User: The target is holo-[acyl-carrier-protein] synthase from Deferribacter.

Target sequence: MLGCDIIEISRIKKAYLKYGEKFLDKILSNTEKKIFMEKEGSKYFYLAGRFAAKEAVVKCEDKKILSYTNIEILNSKTGKPFVKIKGVVRDDLKISISHSKDYAIAVCAKL

Starting minibinder: HHHEGESDESYDEEMEKDIRGLAGRYSLNNKEQIKHVEKALKIAKEKDMSPEMQENLKKMLEILKNQ

The predicted pose of the binder on its target:
Amino acid sequence: MLGCDIIEISRIKKAYLKYGEKFLDKILSNTEKKIFMEKEGSKYFYLAGRFAAKEAVVKCEDKKILSYTNIEILNSKTGKPFVKIKGVVRDDLKISISHSKDYAIAVCAKL
Amino acid sequence: HHHEGESDESYDEEMEKDIRGLAGRYSLNNKEQIKHVEKALKIAKEKDMSPEMQENLKKMLEILKNQ
């Protein structure tokens, strides 16, 4: 099972500026929202990366996930991203996230 | 025009529509998945994204094309 998503960071920024915290509540878990609120110059990279990563997970899990907030993309102490779904760590899901100035890309592979 | 002059249902529906537009298209067929990953790889190369991401996209293309 494989999933991929790409997103323009400016589109994420525009949605956040339009809808504010309601947008965050729809996309991010409470844990992820706290991380977002701590960021300054990198928060739109974070938000776009998380959106792309959650979309890649949804595609990888054959659309069985109905809510973005049920998918958490967190970082280990080494900085590597990992996936939790409905509070359960998914070691069988490999996630990769990259940004340019303009785009975020995420790839999800089920081992 | 500010959203406070509209119902909460209309505002939530507008946000949901915009989120669906951000998500783009899903496809279950292999041909559309290949085109999507090819687009992502083209952008990753053009924008000098990490070598790891470019390699992951190349590996994904190999898997999809061999199905």

Reply: Every structure and outcome here reflects a computed view of the interface rather than a laboratory measurement.

User: The first design is M15A+L57M. Binder Met15, in helix 1, lies against target Tyr19, Lys22, Phe23 and Lys26; binder Leu57, in helix 3, against target Ile105 and Val107. Is this predicted to strengthen or weaken binding?

Reply: Predicted to weaken it greatly, so the starting design remains the incumbent. Ala15 keeps only target Tyr19 and Lys26 and loses a backbone hydrogen bond, while Met57 trades target Val107 for Cys4. Poorer hydrophobic packing is a likely cause, at either site or both.

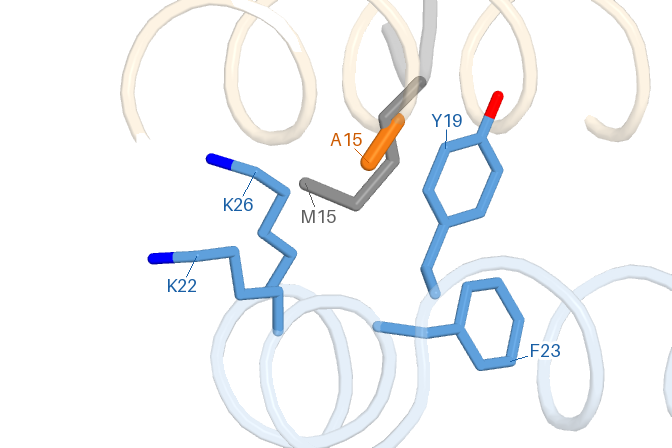
M15A beside target Tyr19, Lys22, Phe23 and Lys26, with the old side chain gray, the new one orange and target residues blue. Each close-up shows one of several predicted models, with close polar atoms joined by dashes; only those that persist from model to model count as bonds in the text.

User: Binder Ala23, in helix 1, rests on target Glu55, and binder Ala40, in helix 2, grazes target Cys4, Ile6 and Ile105. Is A23V+A40R an upgrade?

Reply: No, a large predicted downgrade. The binder can no longer be placed reliably, so its new contacts are unknown. One or both alanines may occupy spaces too tight for larger side chains.

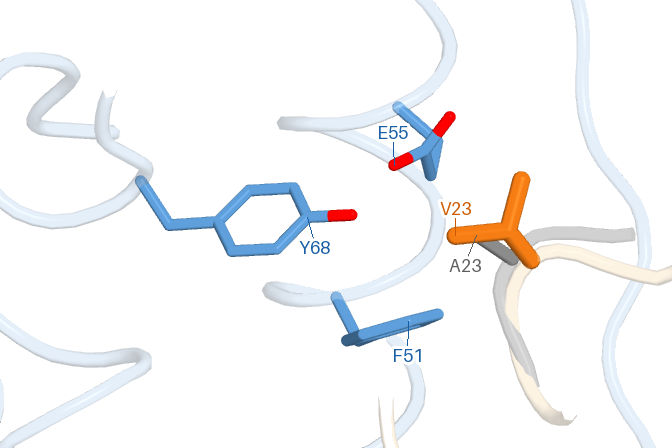
A23V with target Phe51, Glu55 and Tyr68.

User: Binder Leu22, in helix 1, nestles among target Ile7, Arg11, Phe23 and Phe51; binder Ala44, in helix 2, just reaches target Ile105. Should L22F+A44Q bind worse than the incumbent?

Reply: Yes, it is expected to bind far worse. No dependable binding arrangement emerges. Both replacements add bulk, so crowding is plausible, but their effects cannot be separated.

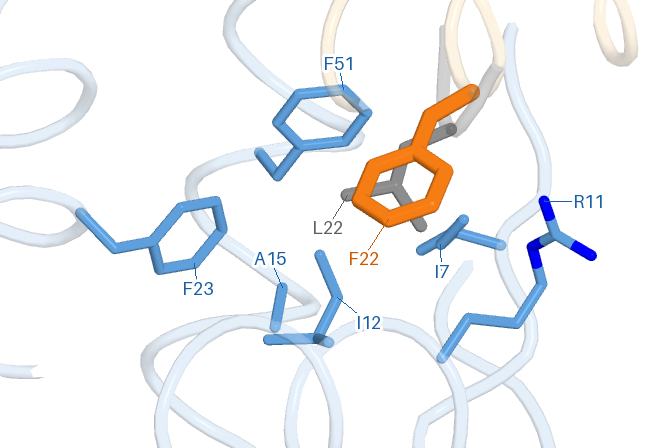
L22F among target Ile7, Arg11, Phe23 and Phe51.

User: Binder Asn56, in helix 3, hydrogen-bonds to target Ser96. With N56L, would the complex be more or less stable?

Reply: About equally stable in the prediction, and Asn56 stays. Leucine cannot make that bond and only brushes the serine, which suggests the bond contributes little.

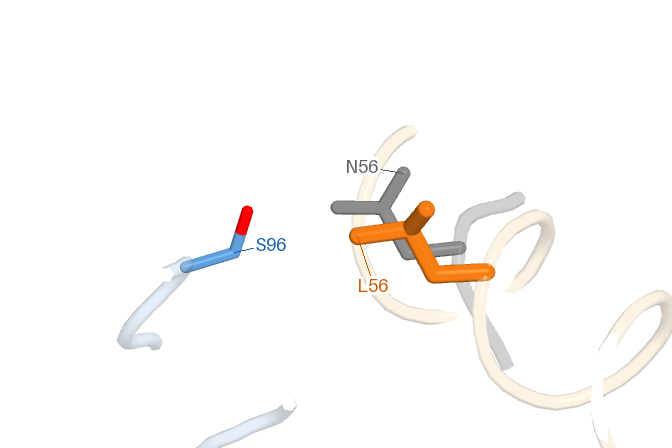
N56L beside target Ser96.

User: Binder Lys47, in helix 2, touches target Ser100 and Tyr103 and forms a salt bridge with target Asp102. Is K47A predicted to strengthen or weaken binding?

Reply: Neither; predicted binding stays about the same, and the incumbent holds. Ala47 retains only a glancing contact with target Ser100. The salt bridge seems dispensable, perhaps because water solvates those charges nearly as well.

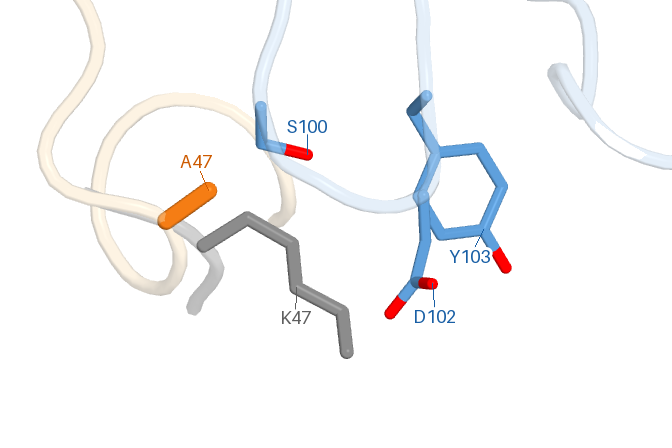
K47A with target Ser100, Asp102 and Tyr103.

User: Binder Ile19, in helix 1, contacts target Phe23, Lys26, Ile27, Phe51 and Tyr68. Binder Met49, in a loop, lies along target Ser98, His99, Ser100, Tyr103 and Ile105. Is I19Q+M49E an upgrade?

Reply: No, a severe computed downgrade, with no trustworthy placement on the target. Burying an amide or a charge against nonpolar surfaces is costly, which probably matters here, though neither replacement is tested alone.

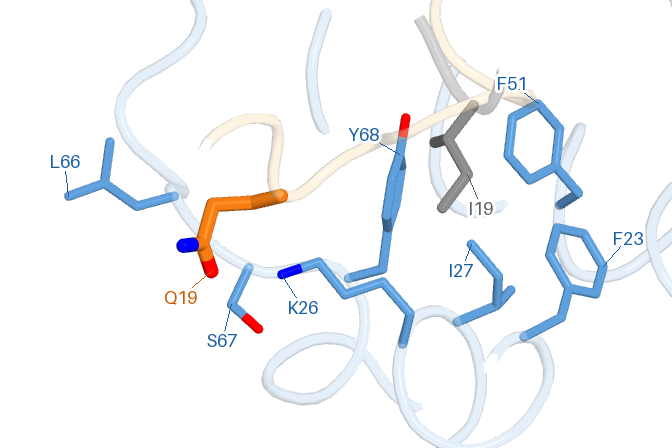
I19Q, laid onto the earlier design's pose, with target Phe23, Lys26, Ile27, Phe51 and Tyr68.

User: Binder Gly21, in helix 1, makes a backbone hydrogen bond to target Arg11. Should G21A bind worse than the incumbent?

Reply: No, predicted binding is about the same, and glycine stays. Ala21 makes the same bond, which needs no side chain, and its methyl group appears to be tolerated.

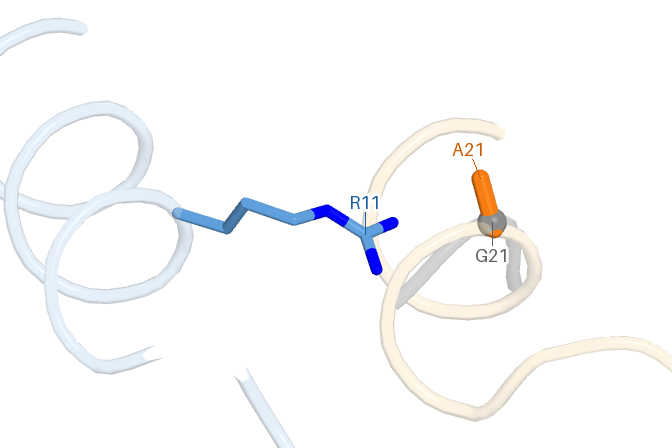
G21A beside target Arg11.

User: Binder Asp12, in helix 1, forms a salt bridge with target Lys22, as binder Lys47 does with target Asp102. If D12E+K47E went in, would the complex be more or less stable?

Reply: More stable, as modelled, and this becomes the incumbent. Glu12 pairs with target Lys26 instead. Glu47 still touches target Ser100 and Tyr103 and adds a hydrogen bond to that serine, despite sitting near the like charge of target Asp102. Either new interaction could account for the gain.

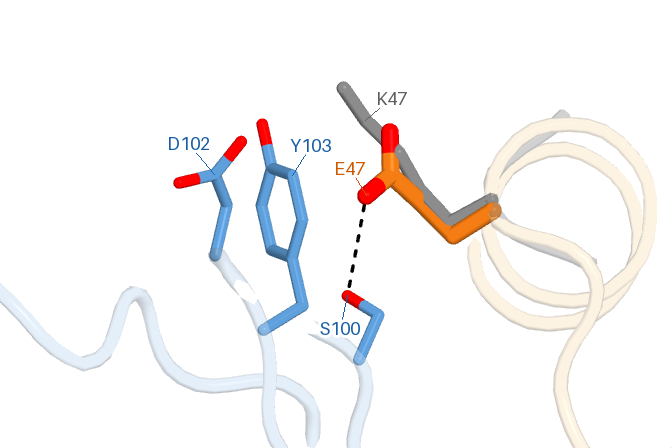
K47E with target Ser100, Asp102 and Tyr103.

User: Binder Glu14, in helix 1, has a salt bridge to target Lys18 and a backbone hydrogen bond to target Tyr19. Binder Arg25, in a loop, pairs with target Glu55. Is E14Q+R25S predicted to strengthen or weaken binding?

Reply: Predicted to strengthen it, so both replacements carry forward. Gln14 keeps the backbone bond, Ser25 skims target Lys59, and both salt bridges disappear. The contacts do not explain the improvement.

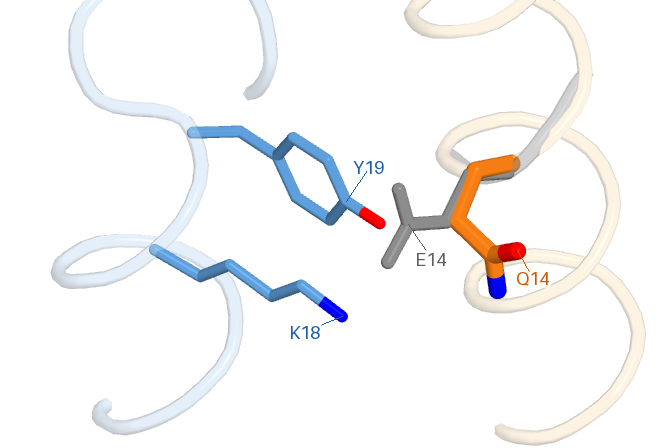
E14Q beside target Lys18 and Tyr19.

User: Binder Leu22 sits in the pocket by target Phe23 and Phe51, and binder Asn56 bonds to target Ser96. Is L22W+N56H an upgrade?

Reply: No, a predicted downgrade. Trp22 additionally reaches target Ile12 and Ala15, while His56 keeps the bond and adds target Val107. However, binder Tyr11, Gln14 and Asp18 lose contacts with target Lys22 or Tyr19, so the bulky indole may be nudging helix 1 out of place.

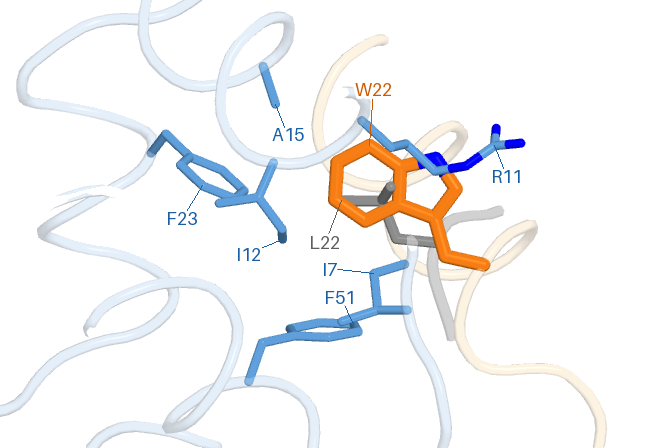
L22W among target Ile7, Arg11, Ile12, Ala15, Phe23 and Phe51.

User: Binder Val37, in helix 2, rests against target Cys4. Should V37N bind worse than the incumbent?

Reply: Yes, far worse in the prediction. Asn37 still touches target Cys4, so the contacts offer no clear explanation. A polar amide may be poorly satisfied in a sheltered spot, and asparagine also tends to destabilize helices.

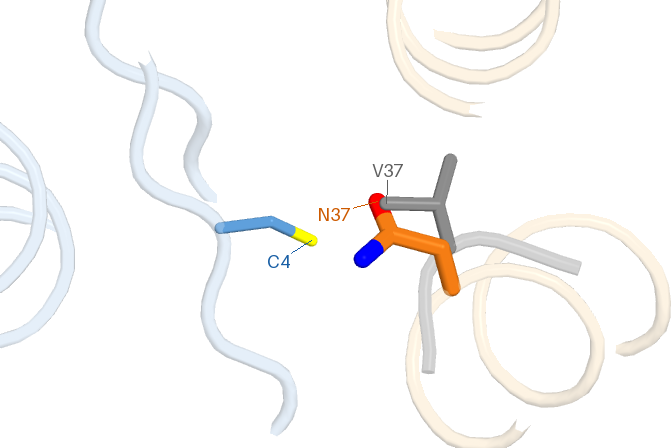
V37N beside target Cys4.

User: Binder Gly21 bonds through its backbone to target Arg11, and binder Leu22 touches target Ile7, Arg11, Phe23 and Phe51. Would G21W+L22Y make the complex more or less stable?

Reply: Much less stable, as computed. Trp21 loses the backbone bond, and Tyr22 gains target Ala15 but gives up target Ile7 and Phe23. Adjacent large rings probably keep this stretch of helix from seating well.

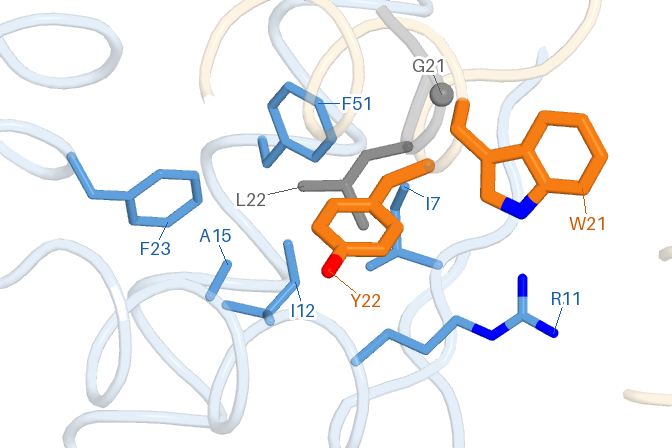
G21W+L22Y with target Ile7, Arg11, Ala15, Phe23 and Phe51.

User: Binder Glu12 pairs with target Lys26, and binder Glu47 bonds to target Ser100, close to target Asp102. Is E12M+E47Q predicted to strengthen or weaken binding?

Reply: Neither; predicted binding is similar, so both glutamates stay. Met12 loses the salt bridge and hardly reaches target Lys22. Gln47 keeps the hydrogen bond without the like-charge pairing. The effects may both be small, or they may cancel.

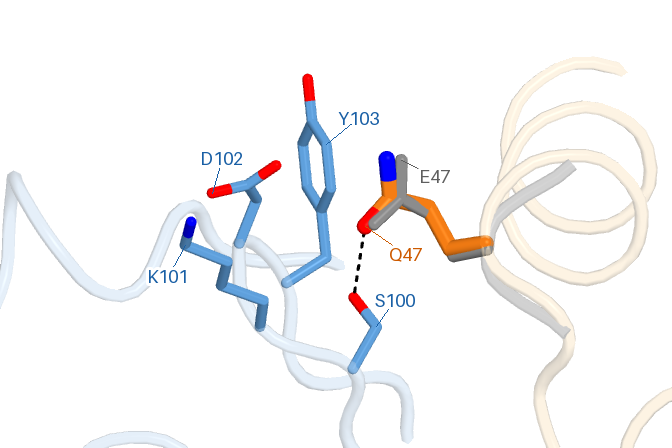
E47Q with target Ser100, Lys101, Asp102 and Tyr103.

User: Binder Ala44 lightly touches target Ile105, while binder Met60, in helix 3, stretches over target Leu2, Gly3 and Cys4. Is A44N+M60L an upgrade?

Reply: No, a large predicted downgrade. Asn44 only grazes target Ser98 and Ile105, and Leu60 reaches target Leu2 alone. Binder His36 and Glu47 lose their hydrogen bonds to target Cys4 and Ser100, respectively. Branched leucine may lack methionine's reach, though crowding by Asn44 could also contribute.

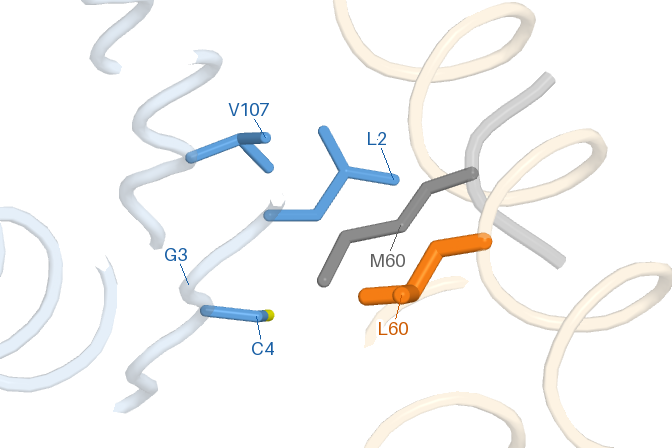
M60L with target Leu2, Gly3, Cys4 and Val107.

User: Binder Glu47 contacts target Ser100 and Tyr103. Binder Met53, in helix 3, spans target Ser96, Ile97, Ser98, Ile105 and Val107. Should E47N+M53H bind worse than the incumbent?

Reply: Yes, it is expected to bind much worse. Asn47 loses the hydrogen bond to target Ser100. His53 bonds to target Ser96 but lets go of target Ile97 and Val107, and binder Leu57 leaves target Ile105. A rigid, polar ring may fit these strands less well than methionine, although its share of the loss is unknown.

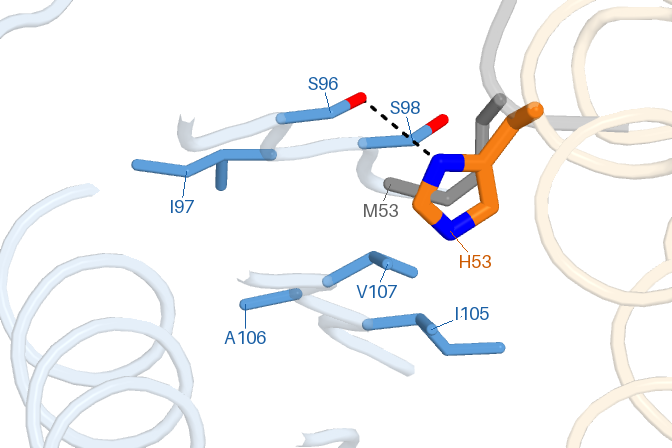
M53H with target Ser96, Ile97, Ser98, Ile105 and Val107.

User: Binder Glu47 bonds to target Ser100 while lying near the negative target Asp102. With E47Y, would the complex be more or less stable?

Reply: Less stable, as modelled. Tyr47 lies against target Ser100, Asp102 and Tyr103, and hydrogen-bonds to the aspartate instead of the serine. That exchange, or the ring's bulk, may outweigh any relief from charge repulsion.

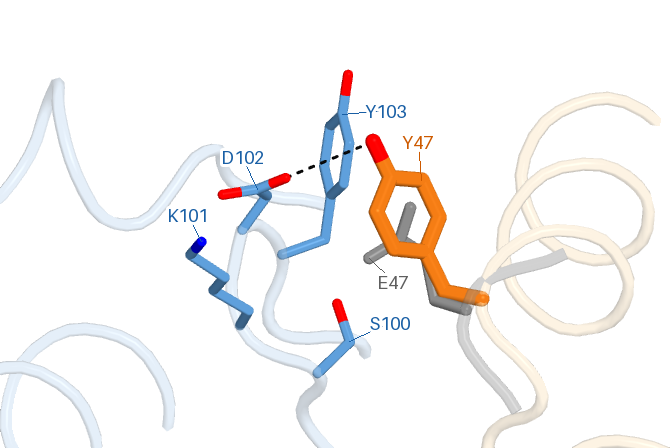
E47Y with target Ser100, Lys101, Asp102 and Tyr103.

User: Binder Leu22 fits among target Ile7, Arg11, Phe23 and Phe51. Is L22I predicted to strengthen or weaken binding?

Reply: Neither; predicted binding is about level, and leucine stays. Ile22 exchanges target Phe23 for Ile12 and keeps the rest. The pocket seems to accept a different aliphatic shape of the same size.

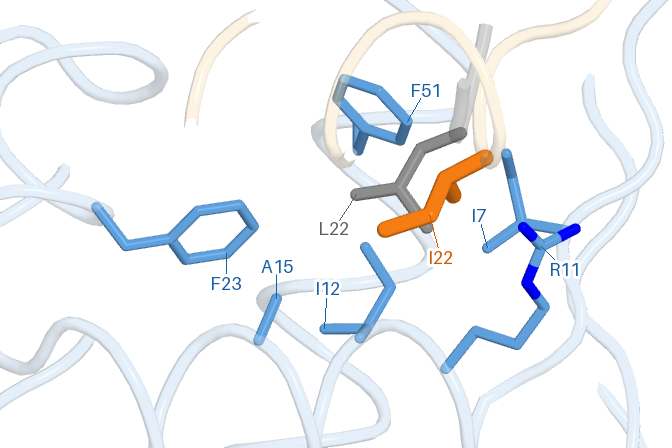
L22I among target Ile7, Arg11, Ile12, Phe23 and Phe51.

User: Binder Ala23 touches target Glu55, and binder Met60 covers target Leu2, Gly3 and Cys4. Is A23K+M60L an upgrade?

Reply: No, a steep predicted downgrade. Lys23 meets target Glu55 and Tyr68 without forming a salt bridge, and binder Ile19 loses that tyrosine. Leu60 again holds only target Leu2, which binder Ile63 no longer touches. Crowding by lysine and leucine's shorter reach are both plausible causes.

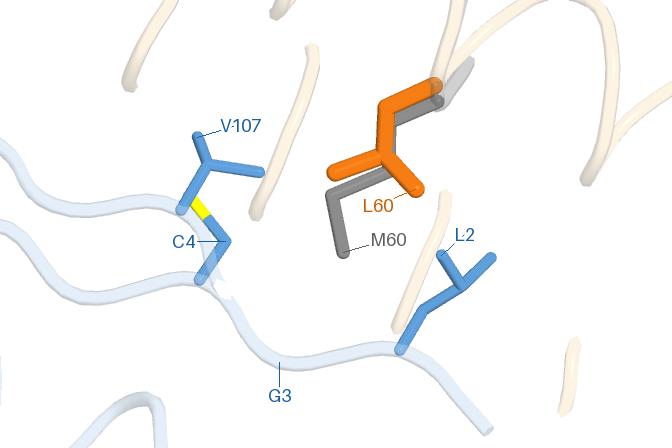
M60L beside target Leu2, Gly3, Cys4 and Val107.

User: Binder Tyr26, in the loop after helix 1, has no consistent target contact in the incumbent. Should Y26R bind worse?

Reply: No, it is predicted to bind better and becomes the incumbent. Arg26 forms a salt bridge with target Glu55, hydrogen-bonds to target Tyr68 and lies against target Val58 and Lys63. Its long chain and charged tip probably put an underused position to work.

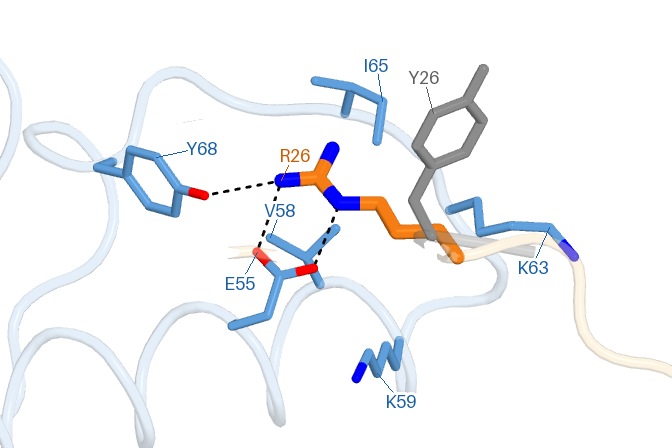
Y26R with target Glu55, Val58, Lys63 and Tyr68.

User: Which design is best overall?

Reply: The one carrying D12E+E14Q+R25S+Y26R+K47E. It has a confidently modelled interface and is predicted to bind far better than the start.

Its sequence: HHHEGESDESYEEQMEKDIRGLAGSRSLNNKEQIKHVEKALKIAKEEDMSPEMQENLKKMLEILKNQ

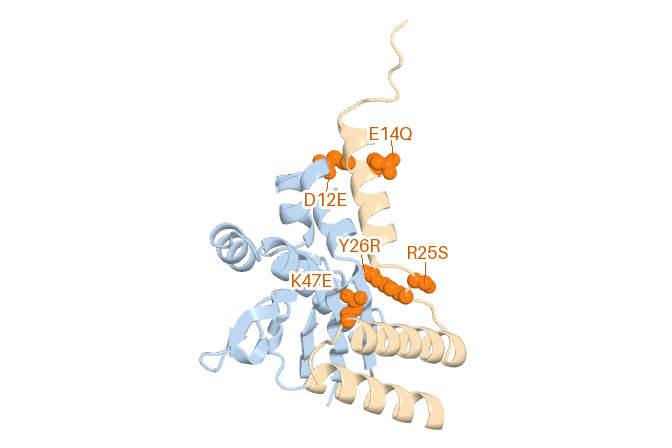
The whole final complex, with the target pale blue, the binder pale orange and side chains that differ from the start as orange spheres.

User: What does this target want from a binder?

Reply: The predictions favor close nonpolar packing on two surfaces. Binder Met15, Ile19 and Leu22 cover the target's helices around Phe23 and Phe51, with isoleucine also serving at binder position 22. Binder Met49, Met53, Leu57 and Met60 cover the target's strands, where flexible methionines appear well suited. Most of this evidence comes from paired replacements, but the preference for valine over asparagine at binder position 37 stands alone.

Around those patches, the predictions favor arginine at binder position 26, facing target Glu55, and glutamate or possibly glutamine at binder position 47, bonding to target Ser100. Binder Glu12, Gln14 and Ser25 belong to improving pairs, so their individual value is uncertain.

The predictions argue against aromatic rings at binder positions 22 and 47, enlarging binder Ala23, Ala40 or Ala44, and putting polar groups into the nonpolar patches, again largely on paired evidence. Extra contacts alone do not ensure stronger predicted binding, and several of the starting salt bridges appear expendable.